Mutations in a minibinder directed at a bacterial gas vesicle protein

The target was a bacterial gas vesicle protein, or possibly one domain of it, with the sequence: MALKFAEAIKKARTELETIIGLELGSTISAHPDGDGWRVTLEAVEKKSIPDSMDILGIFEVNLDGNGDISEFNRVRMRKRIDMDENA

The site lay where the target's first helix met the edge of a β-sheet. The starting design was a helical minibinder of 93 residues: SRAARQVKNLLAILSVLEELAKLKTAEEIKARADERAEELKNSPEFDIKDPLIGGVLPLVTDAIKAAPTYEEKMKVVEDAIKDVKEYVEILRN

Predicted structure:
């Protein structure tokens, strides 16, 4: 099995940004899924002042075996300063 | 920041991979990989709970385990080194 997670992340980020036209944030996760990948990314839905109050959309992106987006969904939203989980 | 923590943890994984690349037998690679993965999971500085980090570590160790020969295990190790380096570069830019 070829370990291509960096390539998958790069393709997901590039294609999602093109589709939704939003500035991307962090990559949250990337997992193989069948012949493709599931990549979870952040994108800036609304810029705020200060930046710590930006509103981020959390997107789940499915890539097929060719590396093309087959589906994506905004699965939640958060402020940049907020944590999804407590430590 | 999250990206900075991810870089730190990926560099720790990279350090393990570079050590494995120096080993001379499939048995050594498997044994050392298992040992170092456990050390990382138990390290307070390693954030196994981060879904990116917690996904990458087992992806790498499972691929090493599945490769039957020294040559195939070494191929996995070297491919993983390239992948991790590329992602670190993405996070830094």
């Amino acid at each position: 099995m070829a370990l291509k997670f960096a390539e998958a992340i790069k393709k997901a980020r590039t294609e999602l940004e093109t589709i939704i036209g939003l500035e991307l944030g962090s990559t949250i996760s990337a997992h193989p899924d069948g012949d493709g990948w599931r990549v979870t990314l952040e994108a800036v839905e609304k810029k705020s002042i200060p930046d710590s109050m930006d509103i981020l959309g959390i997107f789940e992106v499915n890539l097929d075996g060719n590396g093309d987006i087959s589906e994506f969904n905004r699965v939640r939203m958060r402020k940049r300063i907020d944590m999804d989980e407590n430590a | 920041s999250r990206a900075a923590r991810q870089v730190k943890n990926l560099l720790a994984i990279l350090s393990v991979l570079e050590e494995l690349a120096k080993l001379k037998t499939a048995e050594e690679i498997k044994a050392r990989a298992d040992e170092r993965a456990e050390e990382l999971k138990n390290s307070p500085e390693f954030d196994i709970k981060d879904p990116l980090i917690g996904g990458v570590l087992p992806l790498v160790t499972d691929a090493i385990k599945a490769a039957p020969t020294y040559e195939e295990k070494m191929k996995v190790v070297e491919d993983a080194i390239k992948d991790v380096k590329e992602y670190v570069e993405i996070l830094r830019n």

On the target, F5, A6, I9 and K10 lined the helical side of the site, with L3 and K4 just before them, while the stretch from T27 to P32 and the nearby W37 formed the other side. All structures and effects on binding were computed from predictions of the complex, and none was measured. Each mutant was built on, and compared with, the best design so far, called the incumbent.

The first mutant carried I90M, in helix 4 of the binder. The starting design could not be placed reliably on the target, so I90 had no assignable partners. With this mutation, interaction with the target was predicted to be strongly favored, and the mutant became the incumbent. M90 rested against target A6 and K10. A flexible, nonpolar side chain may have helped this particular sequence settle against the alanine and the lysine's aliphatic stem, although there was no earlier pose for comparison.

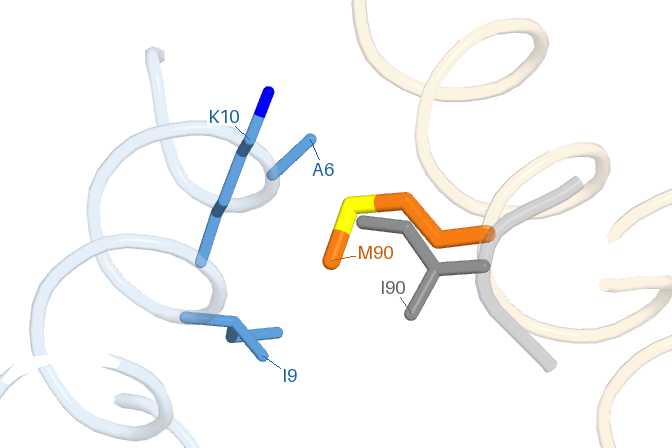
Binder mutation I90M with target A6, I9 and K10, showing the old side chain in gray, the new one in orange and the target's residues in blue. Each close-up shows one of several predicted models, with close polar atoms joined by dashes; some don't hold up in repeat predictions, and the text doesn't count them.

L59I altered a helix 3 leucine that lay against target L3, P32 and W37. The predicted outcome for binding was a large decline, and L59 was kept. No dependable pose remained. Isoleucine branches closer to the backbone than leucine, so this nonpolar patch probably required a particular shape as well as hydrophobicity.

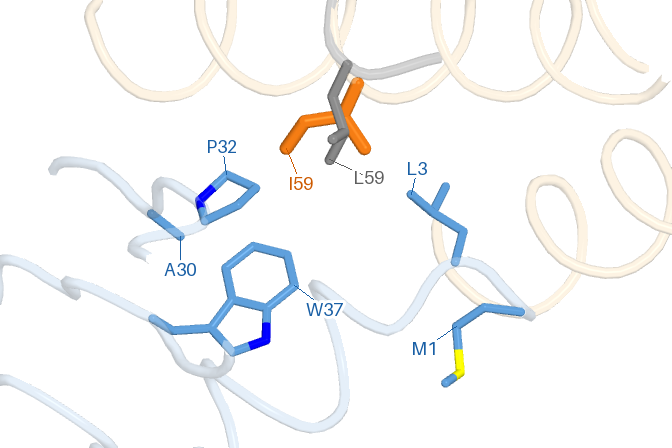
Binder mutation L59I with target L3, A30, P32 and W37.

L52P replaced a helix 3 leucine that touched target S29 and shared a main-chain hydrogen bond with target I28. Predicted binding moved sharply downward, and the incumbent stood. The mutant could not be positioned with confidence. Proline lacks an amide hydrogen and restricts the backbone, either of which could have spoiled the pairing with the target's strand.

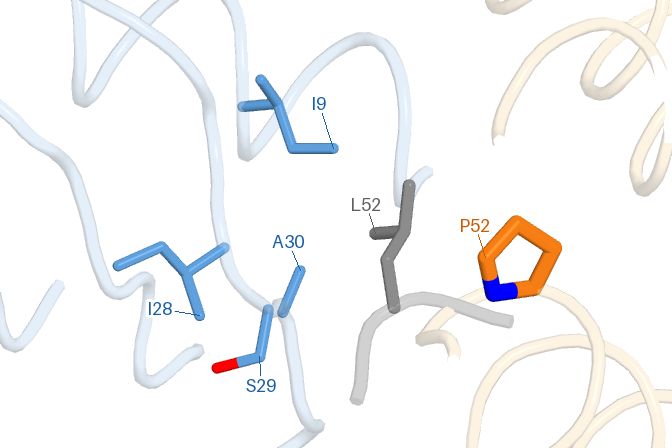
Binder mutation L52P, superimposed on the earlier design's pose, with target I9, I28, S29 and A30.

V60I and Y87L were introduced together. V60, in helix 3, only grazed target L3, while Y87, in helix 4, contacted target F5, A6 and I9. Interaction was predicted to be favored, and both mutations joined M90 in the new incumbent. I60 now reached F5, and L87 held F5 and I9. Elsewhere, binder R2, L52 and M90 gained contacts with target I28, T27 and I9, respectively. The two aliphatic side chains may have allowed a closer fit around F5, but their separate contributions were unknown.

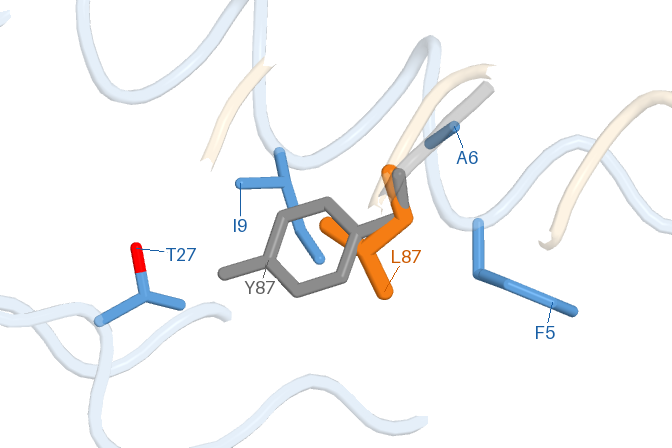
Binder mutation Y87L with target F5, A6, I9 and T27.

The next mutant combined P51A, at a helix 3 proline resting on target I28, with E86I, at a helix 4 glutamate touching target A6. The computed outcome was essentially no change in binding, and neither mutation was retained. A51 only brushed target I28 and S29, while I86 still met A6. Neither the proline ring nor the charge appeared essential, although opposing effects could have canceled.

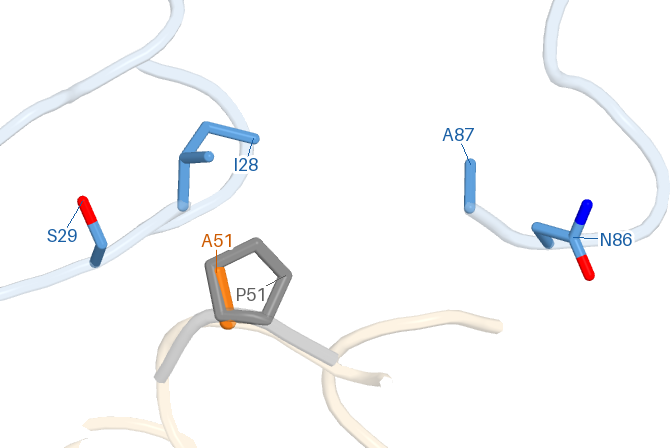
Binder mutation P51A with target I28, S29, N86 and A87.

P51D put an acidic residue in place of the same proline beside target I28. Predicted binding moved in neither direction, so P51 stayed. D51 made marginal contact with target I28 and S29, and binder R5 gained a salt bridge to target E85. Together with the alanine result, this suggested that packing at position 51 contributed little.

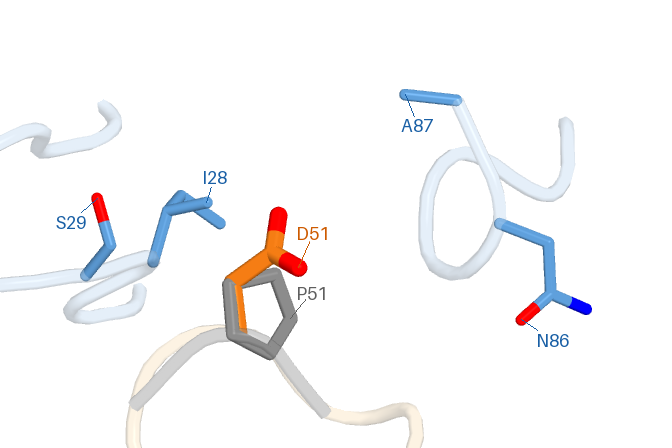
Binder mutation P51D with target I28, S29, N86 and A87.

D83K reversed the charge of a helix 4 aspartate that hydrogen-bonded to the backbone of target K4, F5 and A6 and lay against K4 and F5. Interaction was predicted to be largely unaffected, and D83 was kept. K83 lost the hydrogen bonds but ran along target L3, K4 and F5, while binder L87 exchanged target I9 for A6. Aspartate suits the exposed amides at the start of a helix, but packing by the long lysine chain may have compensated for its loss.

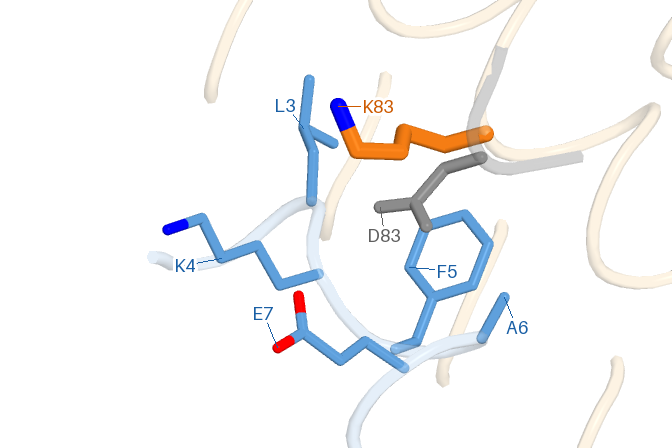
Binder mutation D83K with target L3, K4, F5, A6 and E7.

D79V changed a helix 4 residue that scarcely reached target M1 and A2. The modeled outcome was no appreciable change in binding, and the incumbent remained. V79 made a nonpolar contact with target L3, which apparently added little at this edge of the interface.

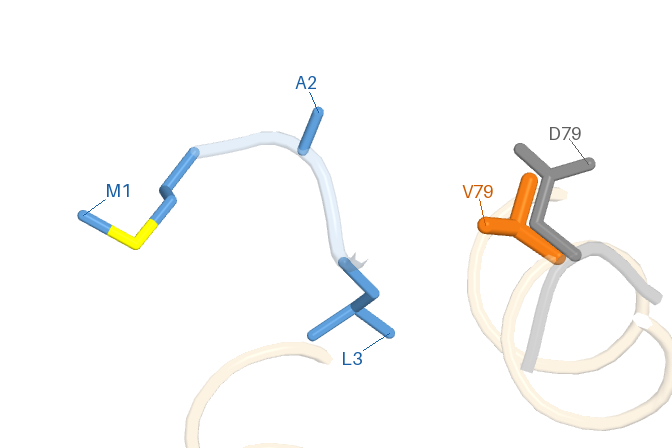
Binder mutation D79V with target M1, A2 and L3.

L52F enlarged the leucine that lay across target T27 and S29 and bonded through its backbone to I28. Predicted binding fell steeply, and the mutation was discarded. F52 preserved those interactions and also reached target I9. Binder D83, however, lost its hydrogen bond to target A6, and M90 lost contact with that alanine as L87 gained it. The ring may have wedged between the target's strand and helix, shifting binder helix 4.

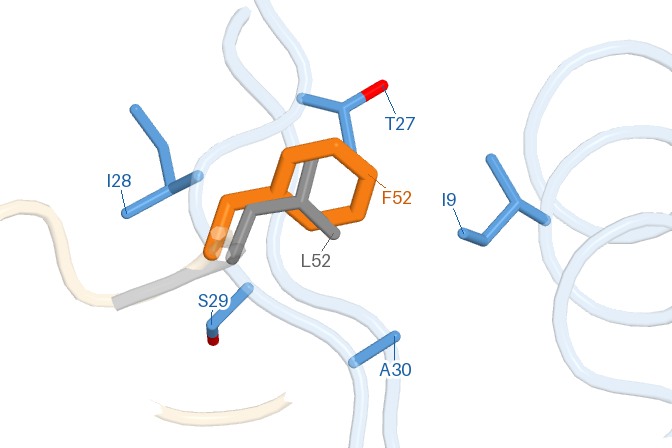
Binder mutation L52F with target I9, T27, I28 and S29.

Q6E altered a helix 1 glutamine that hydrogen-bonded to the backbone of target T27. Interaction was predicted to be disfavored, and Q6 was retained. E6 had no persistent partner, and binder R2, L52 and L87 lost their respective contacts with target I28, T27 and I9. Glutamine can donate a hydrogen bond to a backbone carbonyl and charged glutamate cannot, so the mutation plausibly released a polar anchor.

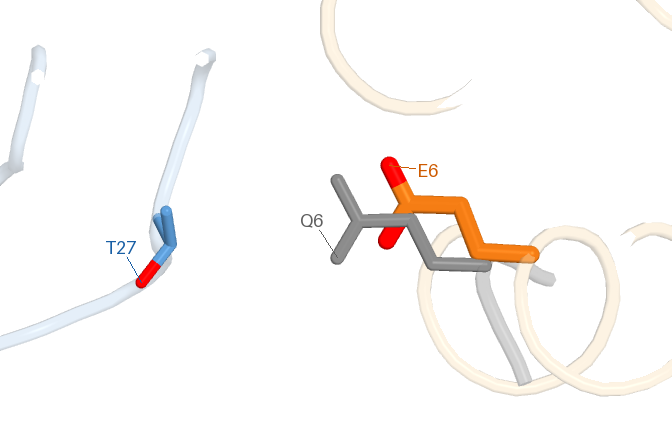
Binder mutation Q6E with target T27.

V84A shortened a helix 4 valine in contact with target F5. The expected outcome for binding was little or no change, and V84 stayed. A84 only skimmed the ring, suggesting that the other binder residues around F5 supplied enough packing.

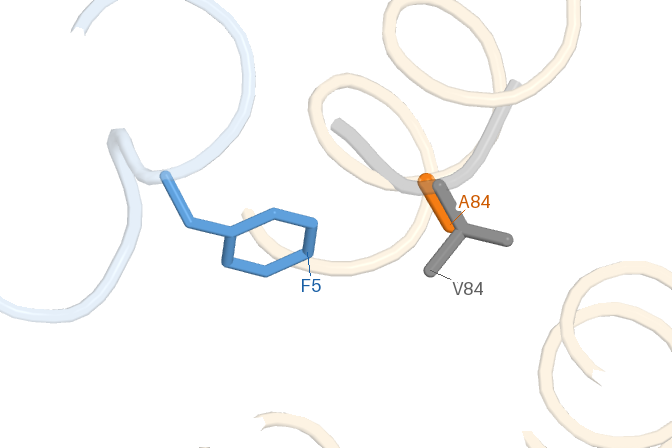
Binder mutation V84A with target F5.

A80L and E89M were made together in helix 4, where A80 lightly touched target L3 and E89 had no stable target contact. Computed binding moved downward, and neither was carried forward. L80 grazed target F5, and M89 remained without a partner. Crowding at position 80 was possible, but the contacts did not explain the decline or show which mutation caused it.

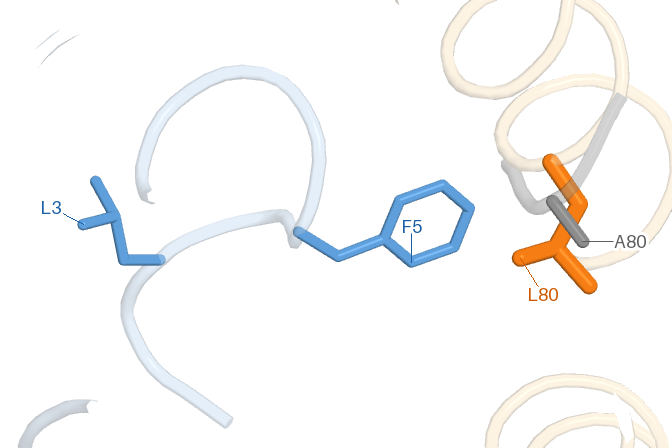
Binder mutation A80L with target L3 and F5.

L52F was then paired with D83A. In the incumbent, L52 engaged target T27, I28 and S29, and D83 bonded to the backbone of target K4, F5 and A6. Interaction was predicted to be strongly disfavored, and the incumbent stood. F52 again added target I9, while A83 touched only F5. Binder M90 moved from target A6 to R13, P51 left target I28, and V76 and L87 gained target L3 and A6, respectively. Because L52F alone had produced a large predicted loss, no separate cost could be assigned to D83A.

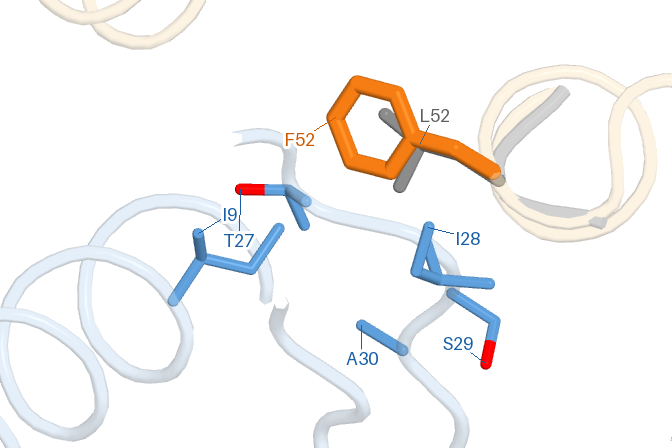
Binder mutation L52F in the double mutant, with target I9, T27, I28 and S29.

Another mutant combined S43D, at a loop position with no lasting target contact, and L87P, at the leucine against target F5 and I9. The predicted outcome was a large decline in binding, and both were dropped. No reliable pose was obtained. Proline probably disturbed helix 4 while removing its nonpolar contacts at this position, though an effect of S43D could not be excluded.

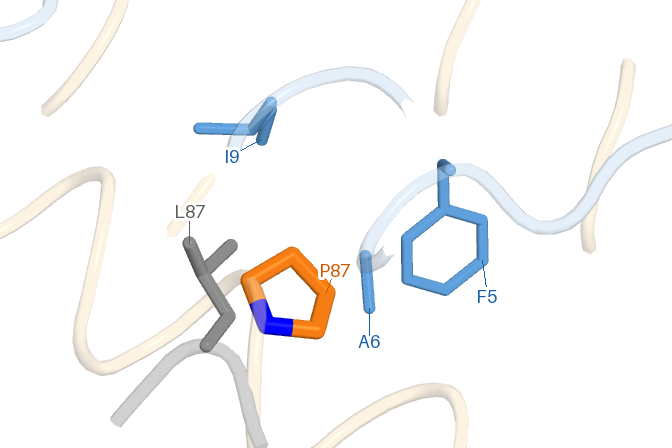
Binder mutation L87P with target F5, A6 and I9.

V56E placed a charge in helix 3, where the valine had rested on target F5. Modeled binding went sharply downward, and V56 was kept. E56 still touched F5, but binder I60 lost that ring and L52 lost target T27. The likely cost was the burial of a carboxylate in a hydrophobic cluster.

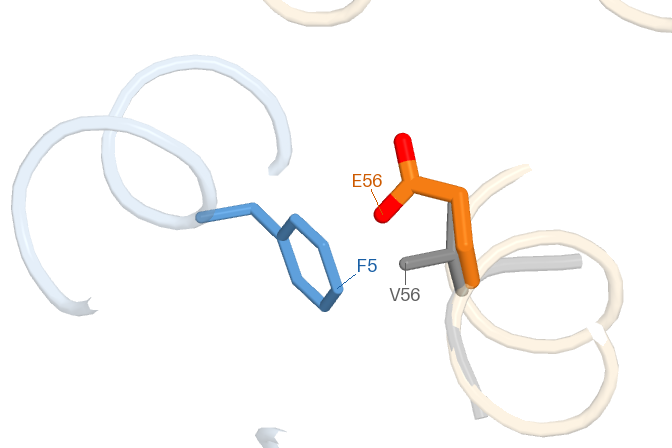
Binder mutation V56E with target F5.

A80P replaced the helix 4 alanine that just reached target L3. Interaction was predicted to be heavily disfavored, and the incumbent was unchanged. P80 contacted target F5, while binder D83 lost its hydrogen bonds to the F5 and A6 backbone. Since D83K had given up those bonds without evident cost, distortion of the helix by proline seemed a likelier cause than their loss alone.

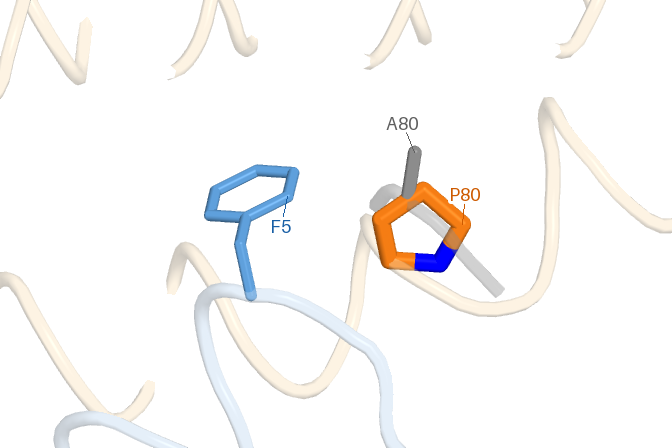
Binder mutation A80P with target F5, the old binder superimposed on the new pose.

L87W substituted tryptophan for the leucine contacting target F5 and I9. The computed outcome for binding was a large decline, and L87 remained. The mutant had no trustworthy placement on the target. Tyrosine had been accommodated here in an earlier incumbent, but the larger indole probably exceeded the available room.

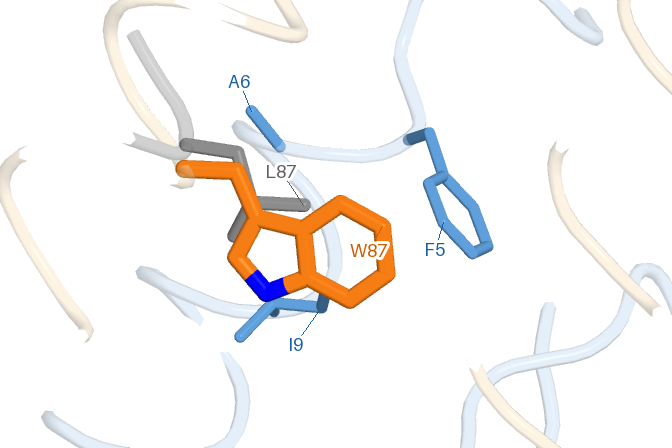
Binder mutation L87W with target F5, A6 and I9.

M90I restored the starting residue where methionine now touched target A6, I9 and K10. Predicted binding moved upward, and the mutant became the incumbent. I90 kept A6 and K10 but did not reach I9, so the contacts did not explain the gain. Methionine had been strongly preferred alongside V60 and Y87, whereas isoleucine was preferred alongside I60 and L87. The better residue at position 90 thus appeared to depend on the surrounding packing.

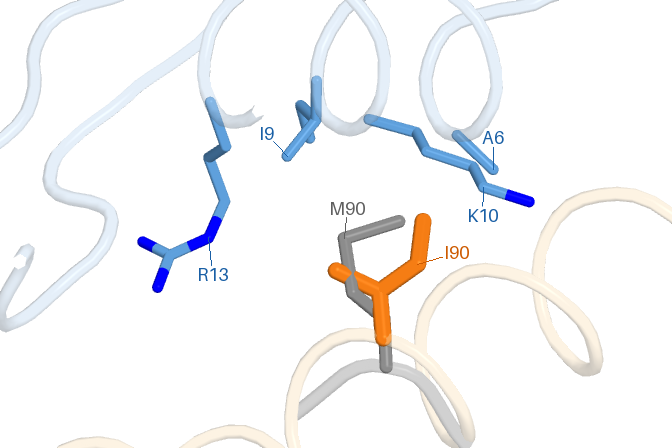
Binder mutation M90I with target A6, I9, K10 and R13.

V84T exchanged a methyl group for a hydroxyl on the valine lying against target F5. Interaction was predicted to be essentially unaffected, and V84 was retained. Like alanine, threonine made only faint contact with F5, consistent with a minor role for this position.

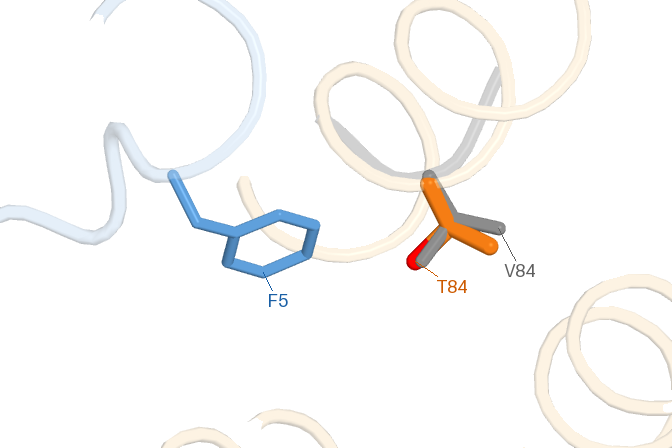
Binder mutation V84T with target F5.

The best design overall was the incumbent established by M90I, with the sequence: SRAARQVKNLLAILSVLEELAKLKTAEEIKARADERAEELKNSPEFDIKDPLIGGVLPLITDAIKAAPTYEEKMKVVEDAIKDVKELVEILRN

It differed from the start only by V60I and Y87L, yet it had a confidently modeled interface and was predicted to bind far better.

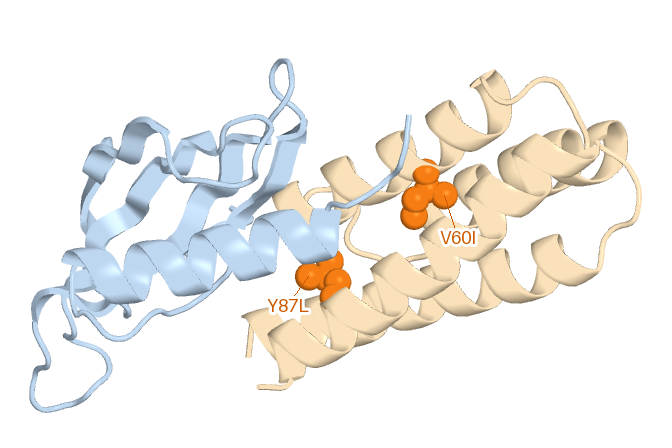
The whole final complex, with the target in pale blue, the binder in pale orange and the side chains changed by V60I and Y87L as orange spheres.

Overall, the predictions favored a binder that surrounded target F5 with medium-sized aliphatic side chains, supplied by V56, I60 and L87, with L87 also reaching target I9. They favored leucine at binder position 59, against target P32 and W37, and at position 52, where the side chain lay on target T27 and S29 and the backbone paired with I28. Binder position 6 was best served by glutamine, a hydrogen-bond donor for the target T27 backbone. Position 90 covered target A6 and K10 with a nonpolar side chain, preferably isoleucine once I60 and L87 were present. Binder positions 51, 79, 84 and probably 86 tolerated the mutations tried, and position 83 accepted either aspartate or lysine. The predictions argued against proline at binder positions 52, 80 and probably 87, an acidic residue at 6 or 56, isoleucine at 59, and the added bulk of phenylalanine at 52 or tryptophan at 87.